Substitutions in a minibinder against a Fusobacterium head decoration protein

The surface covered by the binder ran from the N-terminal strand of the target, a Fusobacterium head decoration protein, along the following loop and onto a neighbouring patch of charged and hydrophobic side chains. All structures and binding effects described here came from computation rather than measurement.

The target sequence was: MSKVIKPDNLIIDTGIGLVKKGVKLAAGTYKRGTAIGFVTDTYKMIGEETFTVDTLEGILAEDITVTNDEIAIIYLTGQFNLSEIIVKSGTQAKDLIPHGRKLGIFLF

The 89-residue starting binder was: GLIEYTEIVLDKNGEIKLVDFYDKNNNIVQSYSIPSDVEQDDDDELILEWELNGKPVRAIVNKKTIKQDIDGVVETFTEDKDTGRMIPQ

The predicted pose of the binder on its target:
Amino acid sequence: MSKVIKPDNLIIDTGIGLVKKGVKLAAGTYKRGTAIGFVTDTYKMIGEETFTVDTLEGILAEDITVTNDEIAIIYLTGQFNLSEIIVKSGTQAKDLIPHGRKLGIFLF
Amino acid sequence: GLIEYTEIVLDKNGEIKLVDFYDKNNNIVQSYSIPSDVEQDDDDELILEWELNGKPVRAIVNKKTIKQDIDGVVETFTEDKDTGRMIPQ
Repeated sequence: MSKVIKPDNLIIDTGIGLVKKGVKLAAGTYKRGTAIGFVTDTYKMIGEETFTVDTLEGILAEDITVTNDEIAIIYLTGQFNLSEIIVKSGTQAKDLIPHGRKLGIFLF
Repeated sequence: GLIEYTEIVLDKNGEIKLVDFYDKNNNIVQSYSIPSDVEQDDDDELILEWELNGKPVRAIVNKKTIKQDIDGVVETFTEDKDTGRMIPQ
């Protein structure tokens, strides 16, 4: 049986190479396009306590539910559609822009 | 071809969750996240359709092979055991 899958609009193809990294996220359910911060030794959704926009580390490449030691793929670099970026309620994804540009994460 | 290799990410149950298509410079030219509610039996194929440089692309994907039709030119990609990437035969 064949199933047709449509692409999403997260990645903007501009010829900038994407670098992927496997990380262990804090327990939770995450959607592809979630902005991920790194604080001390933990990867977690931007907007969680202490995970402010300046802690940005990557953009989650996949939907995933983490309960223990699951490894999630994040994009460390690339160009992404800002409207597809997910942060916790109370945080504005647009505030990631100045931090992302310093990392090679370009949000448009 | 325009697509040099493809990477497939599997979830913990062995189901396809991410398919990334790369050019020769390691740029992603297309990326698919497969919803978890899409059933994937061993005989199932995923059909991924897009346009690349004005040309239609149709990729038929399972865990062992990818058949890509780019503007009528068909190539078969299989896993390279050294890298885990799907490369042309």

Initially, the binder's fourth strand paired with the target's first, and several hydrophobic binder residues gathered around target I5. Binder K17 and D20 formed salt bridges with target E62 and K20, respectively. Each round made substitutions in the incumbent, the best design up to that point.

Round 1 substituted I to M at position 28 and E to R at position 45, which basically left predicted binding as it was. Loop residue M28 kept the contact with target L18, added a backbone hydrogen bond to it and reached target K20. R45 preserved the strand pairing with target M1 and K3, whose backbone character probably explained the tolerance of a charge reversal. The starting design remained the incumbent.

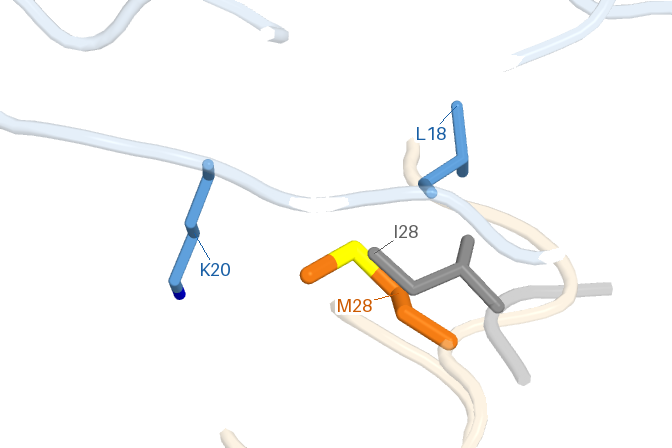
I to M at position 28 near target L18 and K20, with the old binder laid onto the new pose; close-ups show old side chains gray, new ones orange and target residues blue. Dashes in these pictures mark polar contacts in a single prediction; the text follows the consensus of the predictions, so the two can differ.

In round 2, P to K at position 35 and V to K at position 38 produced weaker predicted binding and were discarded. Both loop residues had lain near target I5, the valine against it and the proline only grazing it. No reliable binding pose emerged, perhaps because lysines suited this hydrophobic spot poorly.

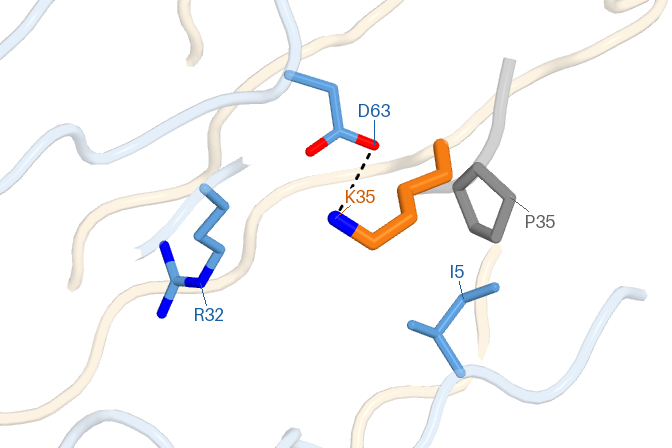
P to K at position 35, with target I5, R32 and D63.

Once round 3 had introduced L to D at position 18 and Q to L at position 30, predicted affinity was lower, and neither was kept. Binder L18, in the second strand, had rested on target A61, while Q30 had hardly reached target P7. The variant could not be placed with confidence; burying a carboxylate in place of leucine may have been costly.

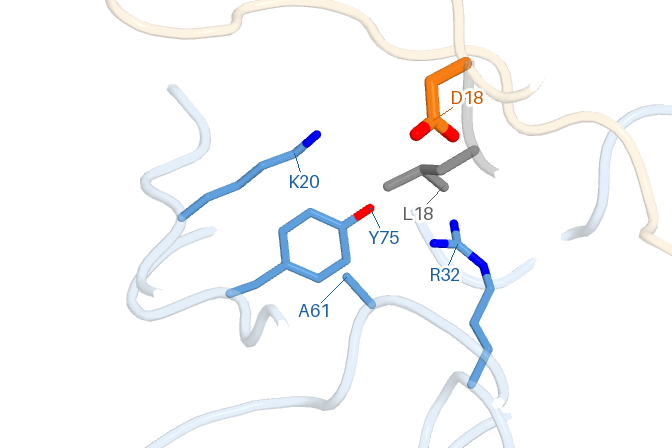
L to D at position 18, with target K20, R32, A61 and Y75.

With L to Q at position 18 and E to S at position 39, the round 4 binder appeared in the model to bind less tightly and was set aside. Its pose was also uncertain. Loop residue E39 had bonded to target K3 through its backbone, which serine could also do, so suspicion fell on losing the leucine against target A61.

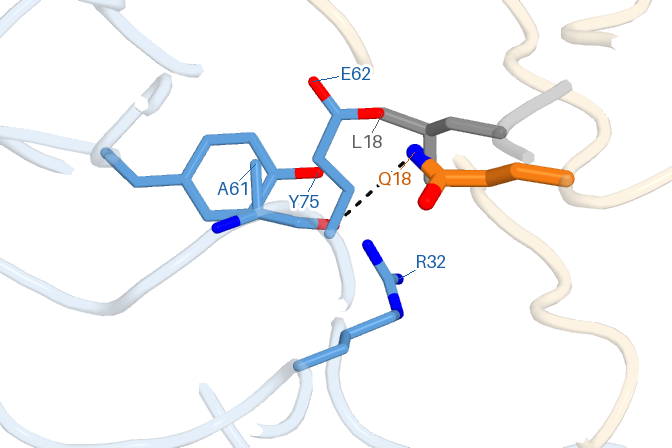
L to Q at position 18, with target R32, A61, E62 and Y75.

In round 5, I to T at position 28 and Y to D at position 32 left the predicted hold on the target about as it was, and the incumbent stayed. T28 still contacted target L18 and gained a backbone hydrogen bond to target T14. In the third strand, D32 merely brushed target P7, where tyrosine had covered I5, K6 and P7, suggesting that the ring was dispensable.

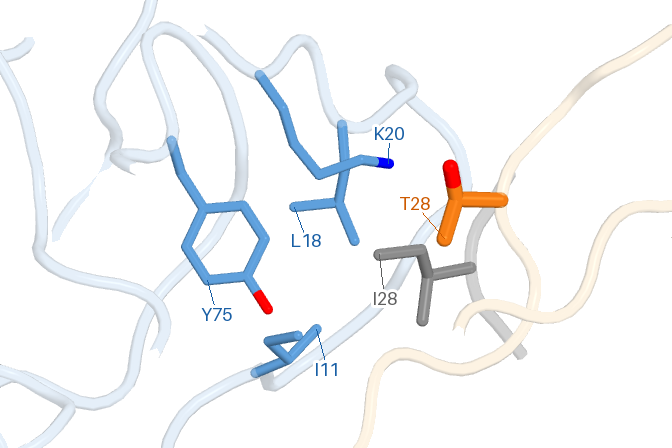
I to T at position 28, with target I11, L18, K20 and Y75.

Round 6 combined K to R at position 17, L to F at position 18 and L to V at position 48, which reduced predicted binding. The set yielded no dependable pose and was dropped. Phenylalanine may have crowded target A61, or valine fallen short of target I5. Polar and aromatic replacements for binder L18 had now both accompanied losses, hinting at a need for aliphatic character and a particular size.

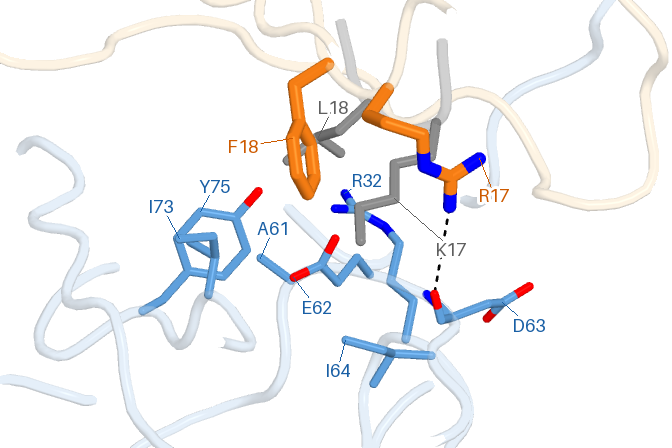
L to F at position 18 and K to R at position 17, with target A61, E62, I73 and Y75.

In round 7, N to D at position 26 and L to Y at position 46 produced tighter predicted binding, and the variant became the incumbent. Loop residue 26 went from grazing target L18 to no persistent contact. Y46, in the fourth strand, covered target K3 as well as I5, plausibly because a broad ring could lie along the lysine's hydrocarbon chain. Binder K17 and L18 also gained contact with target I73, though neither substitution could be credited alone.

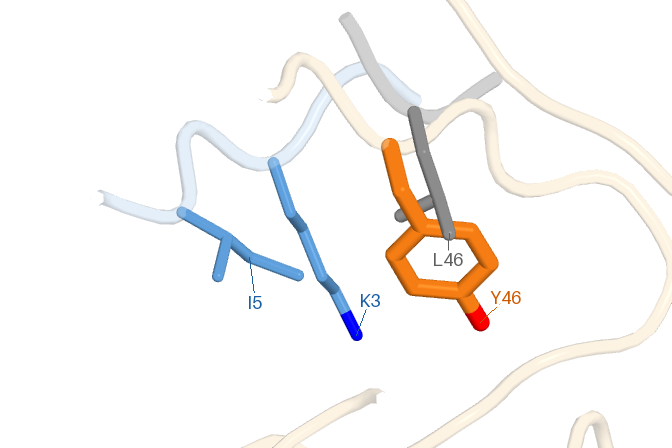
L to Y at position 46, with target K3 and I5.

Once I to Y at position 28 and E to L at position 45 were in the sequence in round 8, predicted affinity was far lower, and both were rejected. The modelled pose became unreliable. Tyrosine may have been too bulky beside target L18 and K20, where methionine and threonine had fitted. Leucine also could not reproduce the side-chain hydrogen bond from E45 to target S2.

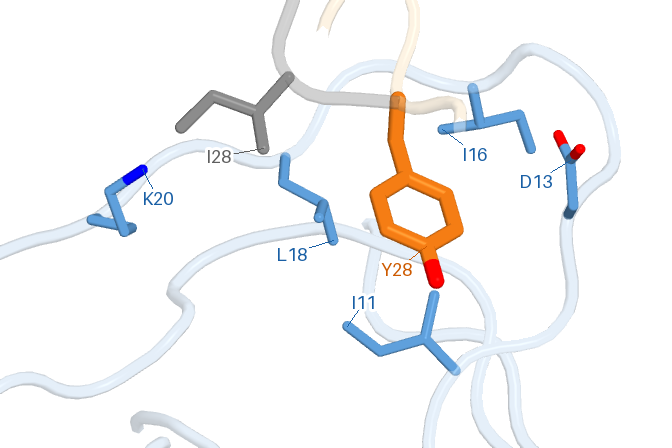
I to Y at position 28, with target I11, D13, L18 and K20.

With S to K at position 31 and E to L at position 45, the round 9 binder was predicted to bind much less tightly and was abandoned. S31, in the third strand, had hydrogen-bonded to target R32 and Y75, and a long cation probably fitted badly there. However, no trustworthy pose was obtained, and L45 was shared with the preceding loss.

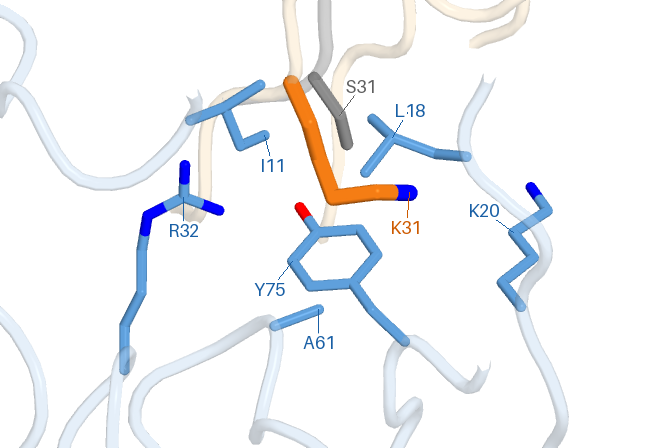
S to K at position 31, laid onto the earlier design's pose, with target K20, R32 and Y75.

In round 10, N to R at position 27, Y to K at position 32 and L to M at position 48 left the predicted hold far tighter, establishing a new incumbent. Where asparagine had only skimmed target G17, R27 lay against it and hydrogen-bonded to the target G15 backbone. K32 exchanged contact with target P7 for contact with D8, including a hydrogen bond to its backbone. M48 retained target I5 but lost P7. Long hydrogen-bond donors seemed to suit these exposed loops, although the contributions were not separated.

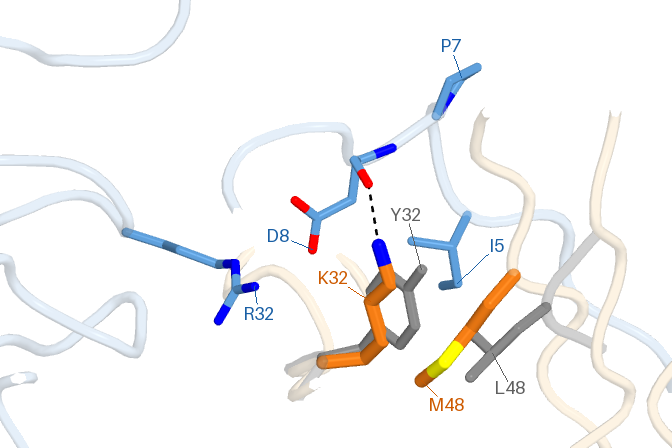
Y to K at position 32 and L to M at position 48, with target I5, P7, D8 and R32.

Round 11 substituted G to R at position 1, P to M at position 35 and S to T at position 36, sharply reducing predicted binding. The variant had no credible pose and was not retained. G1 had been peripheral, but P35 had by now settled on target I5, and S36 hydrogen-bonded to target D63. Losing proline's rigidity, as in round 2, may have disturbed this loop.

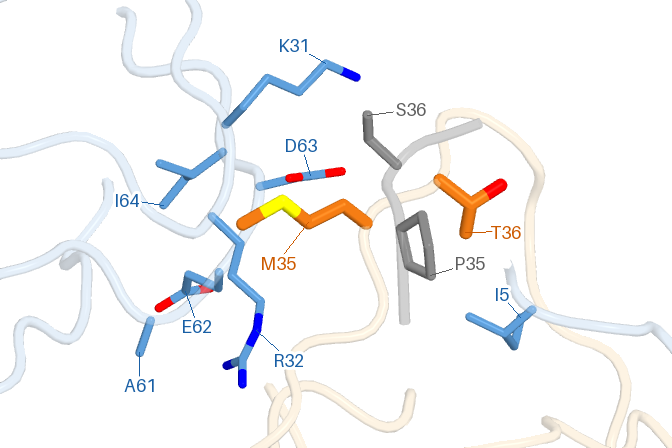
S to T at position 36 and P to M at position 35, laid onto the earlier design's pose, with target I5, R32 and D63.

In round 12, S to R at position 31, V to A at position 38 and E to D at position 45 produced much weaker predicted binding and were discarded. With the pose unresolved, the cause was open. Arginine again put a long cation near target R32 and Y75, alanine offered target I5 less surface, and aspartate might not have reached target S2.

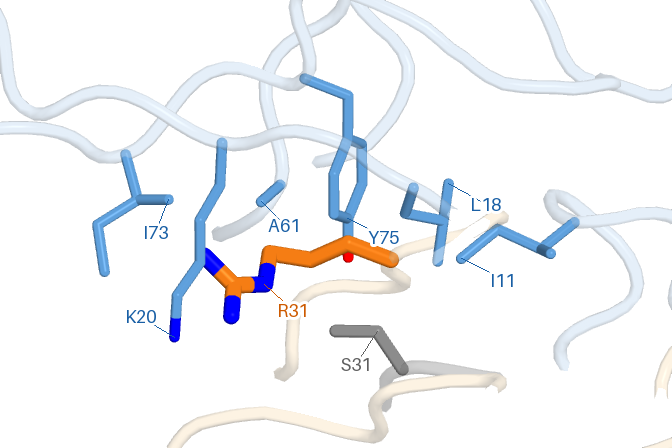
S to R at position 31, laid onto the earlier design's pose, with target K20, A61, I73 and Y75.

Once round 13 had introduced V to I at position 9 and R to E at position 27, predicted affinity was far lower, and the incumbent stood. No convincing pose was found. V9 had scarcely met target K20, so the likelier cause was glutamate, which could not donate arginine's hydrogen bond to the target G15 backbone.

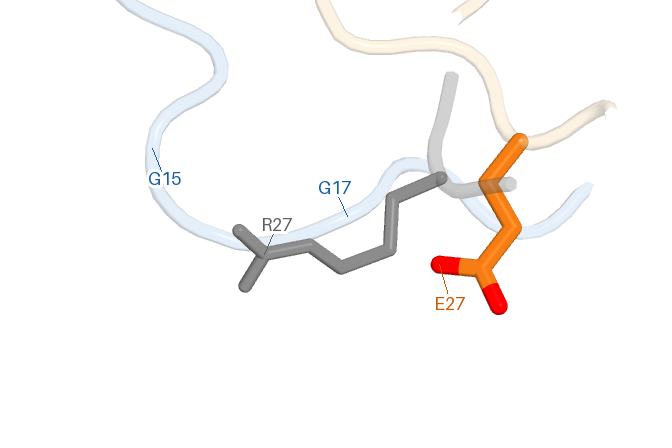
R to E at position 27, with target G15 and G17.

With K to R at position 17 and V to I at position 29, the round 14 binder appeared in the model to bind more tightly and became the incumbent. R17 preserved lysine's salt bridge to target E62, hydrogen bond to the I71 backbone and contact with I73. The larger I29 rested on target D13, which valine had only approached. Arginine's acceptance here suggested that the other substitutions had caused the round 6 loss.

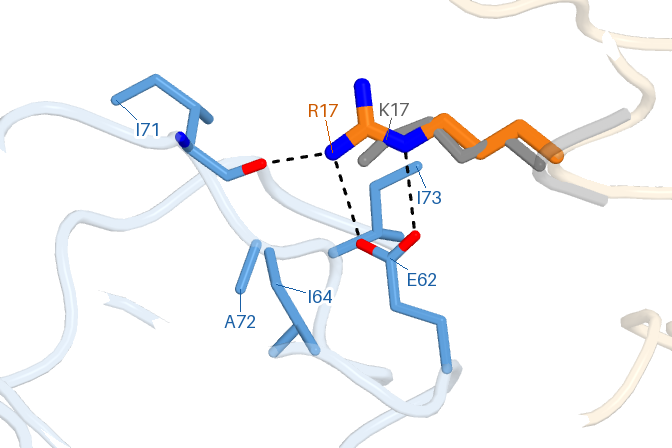
K to R at position 17, with target E62, I64, I71 and I73.

In round 15, E to K at position 4 and D to G at position 11 left the predicted hold tighter, and both were carried forward. Neither first-strand position consistently touched the target before or after, so contacts did not explain the gain.

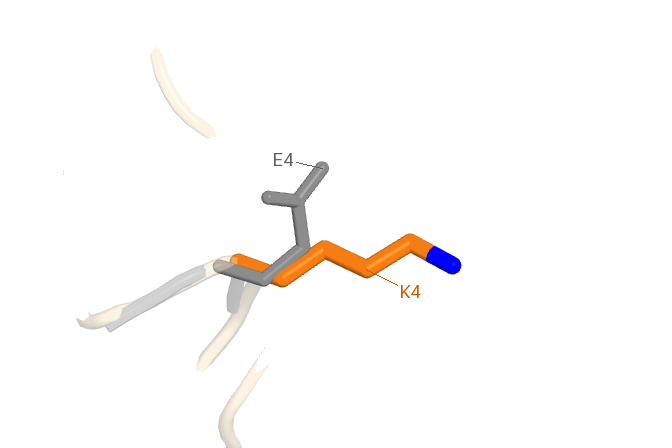
E to K at position 4, with no target residue close enough to be drawn.

Round 16 substituted I to E at position 29 and K to E at position 32, which reduced predicted binding, and neither was adopted. Position 29, by then only loosely touching the target, gained a backbone hydrogen bond to target T14. However, E32 merely grazed target P7, losing the hydrogen bond and salt bridge that K32 had with target D8. Since aspartate had been tolerated in place of tyrosine, losing lysine probably mattered more than adding an acid.

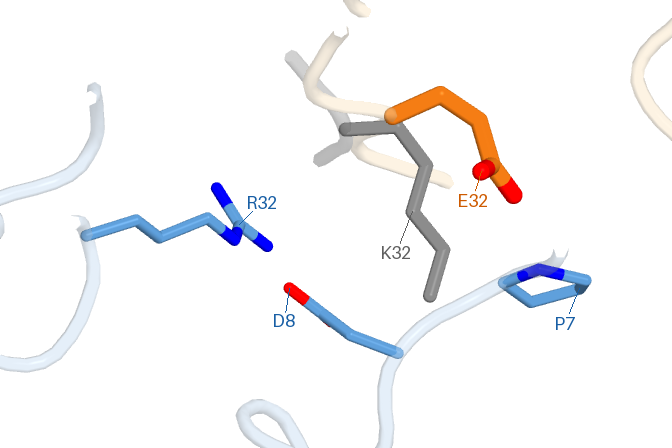
K to E at position 32, with target P7, D8 and R32.

The best design overall was the round 15 variant, predicted to bind far more tightly than the start through a confidently modelled interface. It carried K4, G11, R17, D26, R27, I29, K32, Y46 and M48.

Its sequence was: GLIKYTEIVLGKNGEIRLVDFYDKNDRIIQSKSIPSDVEQDDDDEYIMEWELNGKPVRAIVNKKTIKQDIDGVVETFTEDKDTGRMIPQ

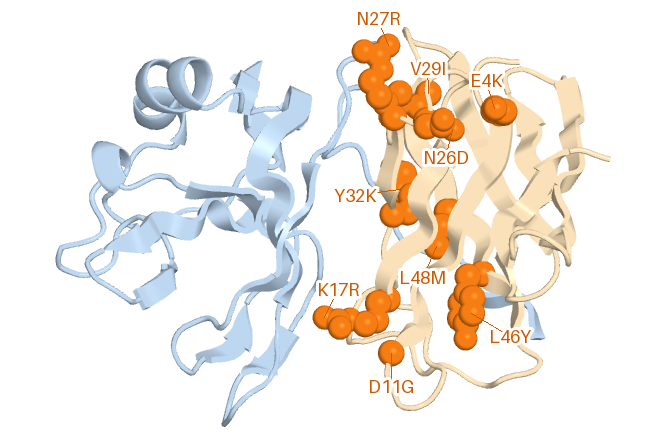
The whole final complex, with the target pale blue, the binder pale orange and side chains differing from the start as orange spheres.

Taken together, the predictions favored a binder that paired with the target's N-terminal strand through positions 45 and 47 and surrounded target I5 with P35, V38, Y46 and M48. They favored long basic side chains at binder position 17 for target E62, at 27 for the G15 backbone and at 32 for D8, with acids at 20 for target K20 and at 41 and 44 for target K3. Leucine suited binder position 18, a medium-sized residue suited 28, and serines at 31 and 36 served target Y75 and D63. Since substitutions always came in groups, the cautions were inferences: the predictions argued against replacing binder L18, P35 or V38, and against long cations at 31, tyrosine at 28, leucine at 45 and glutamate at 27 or 32.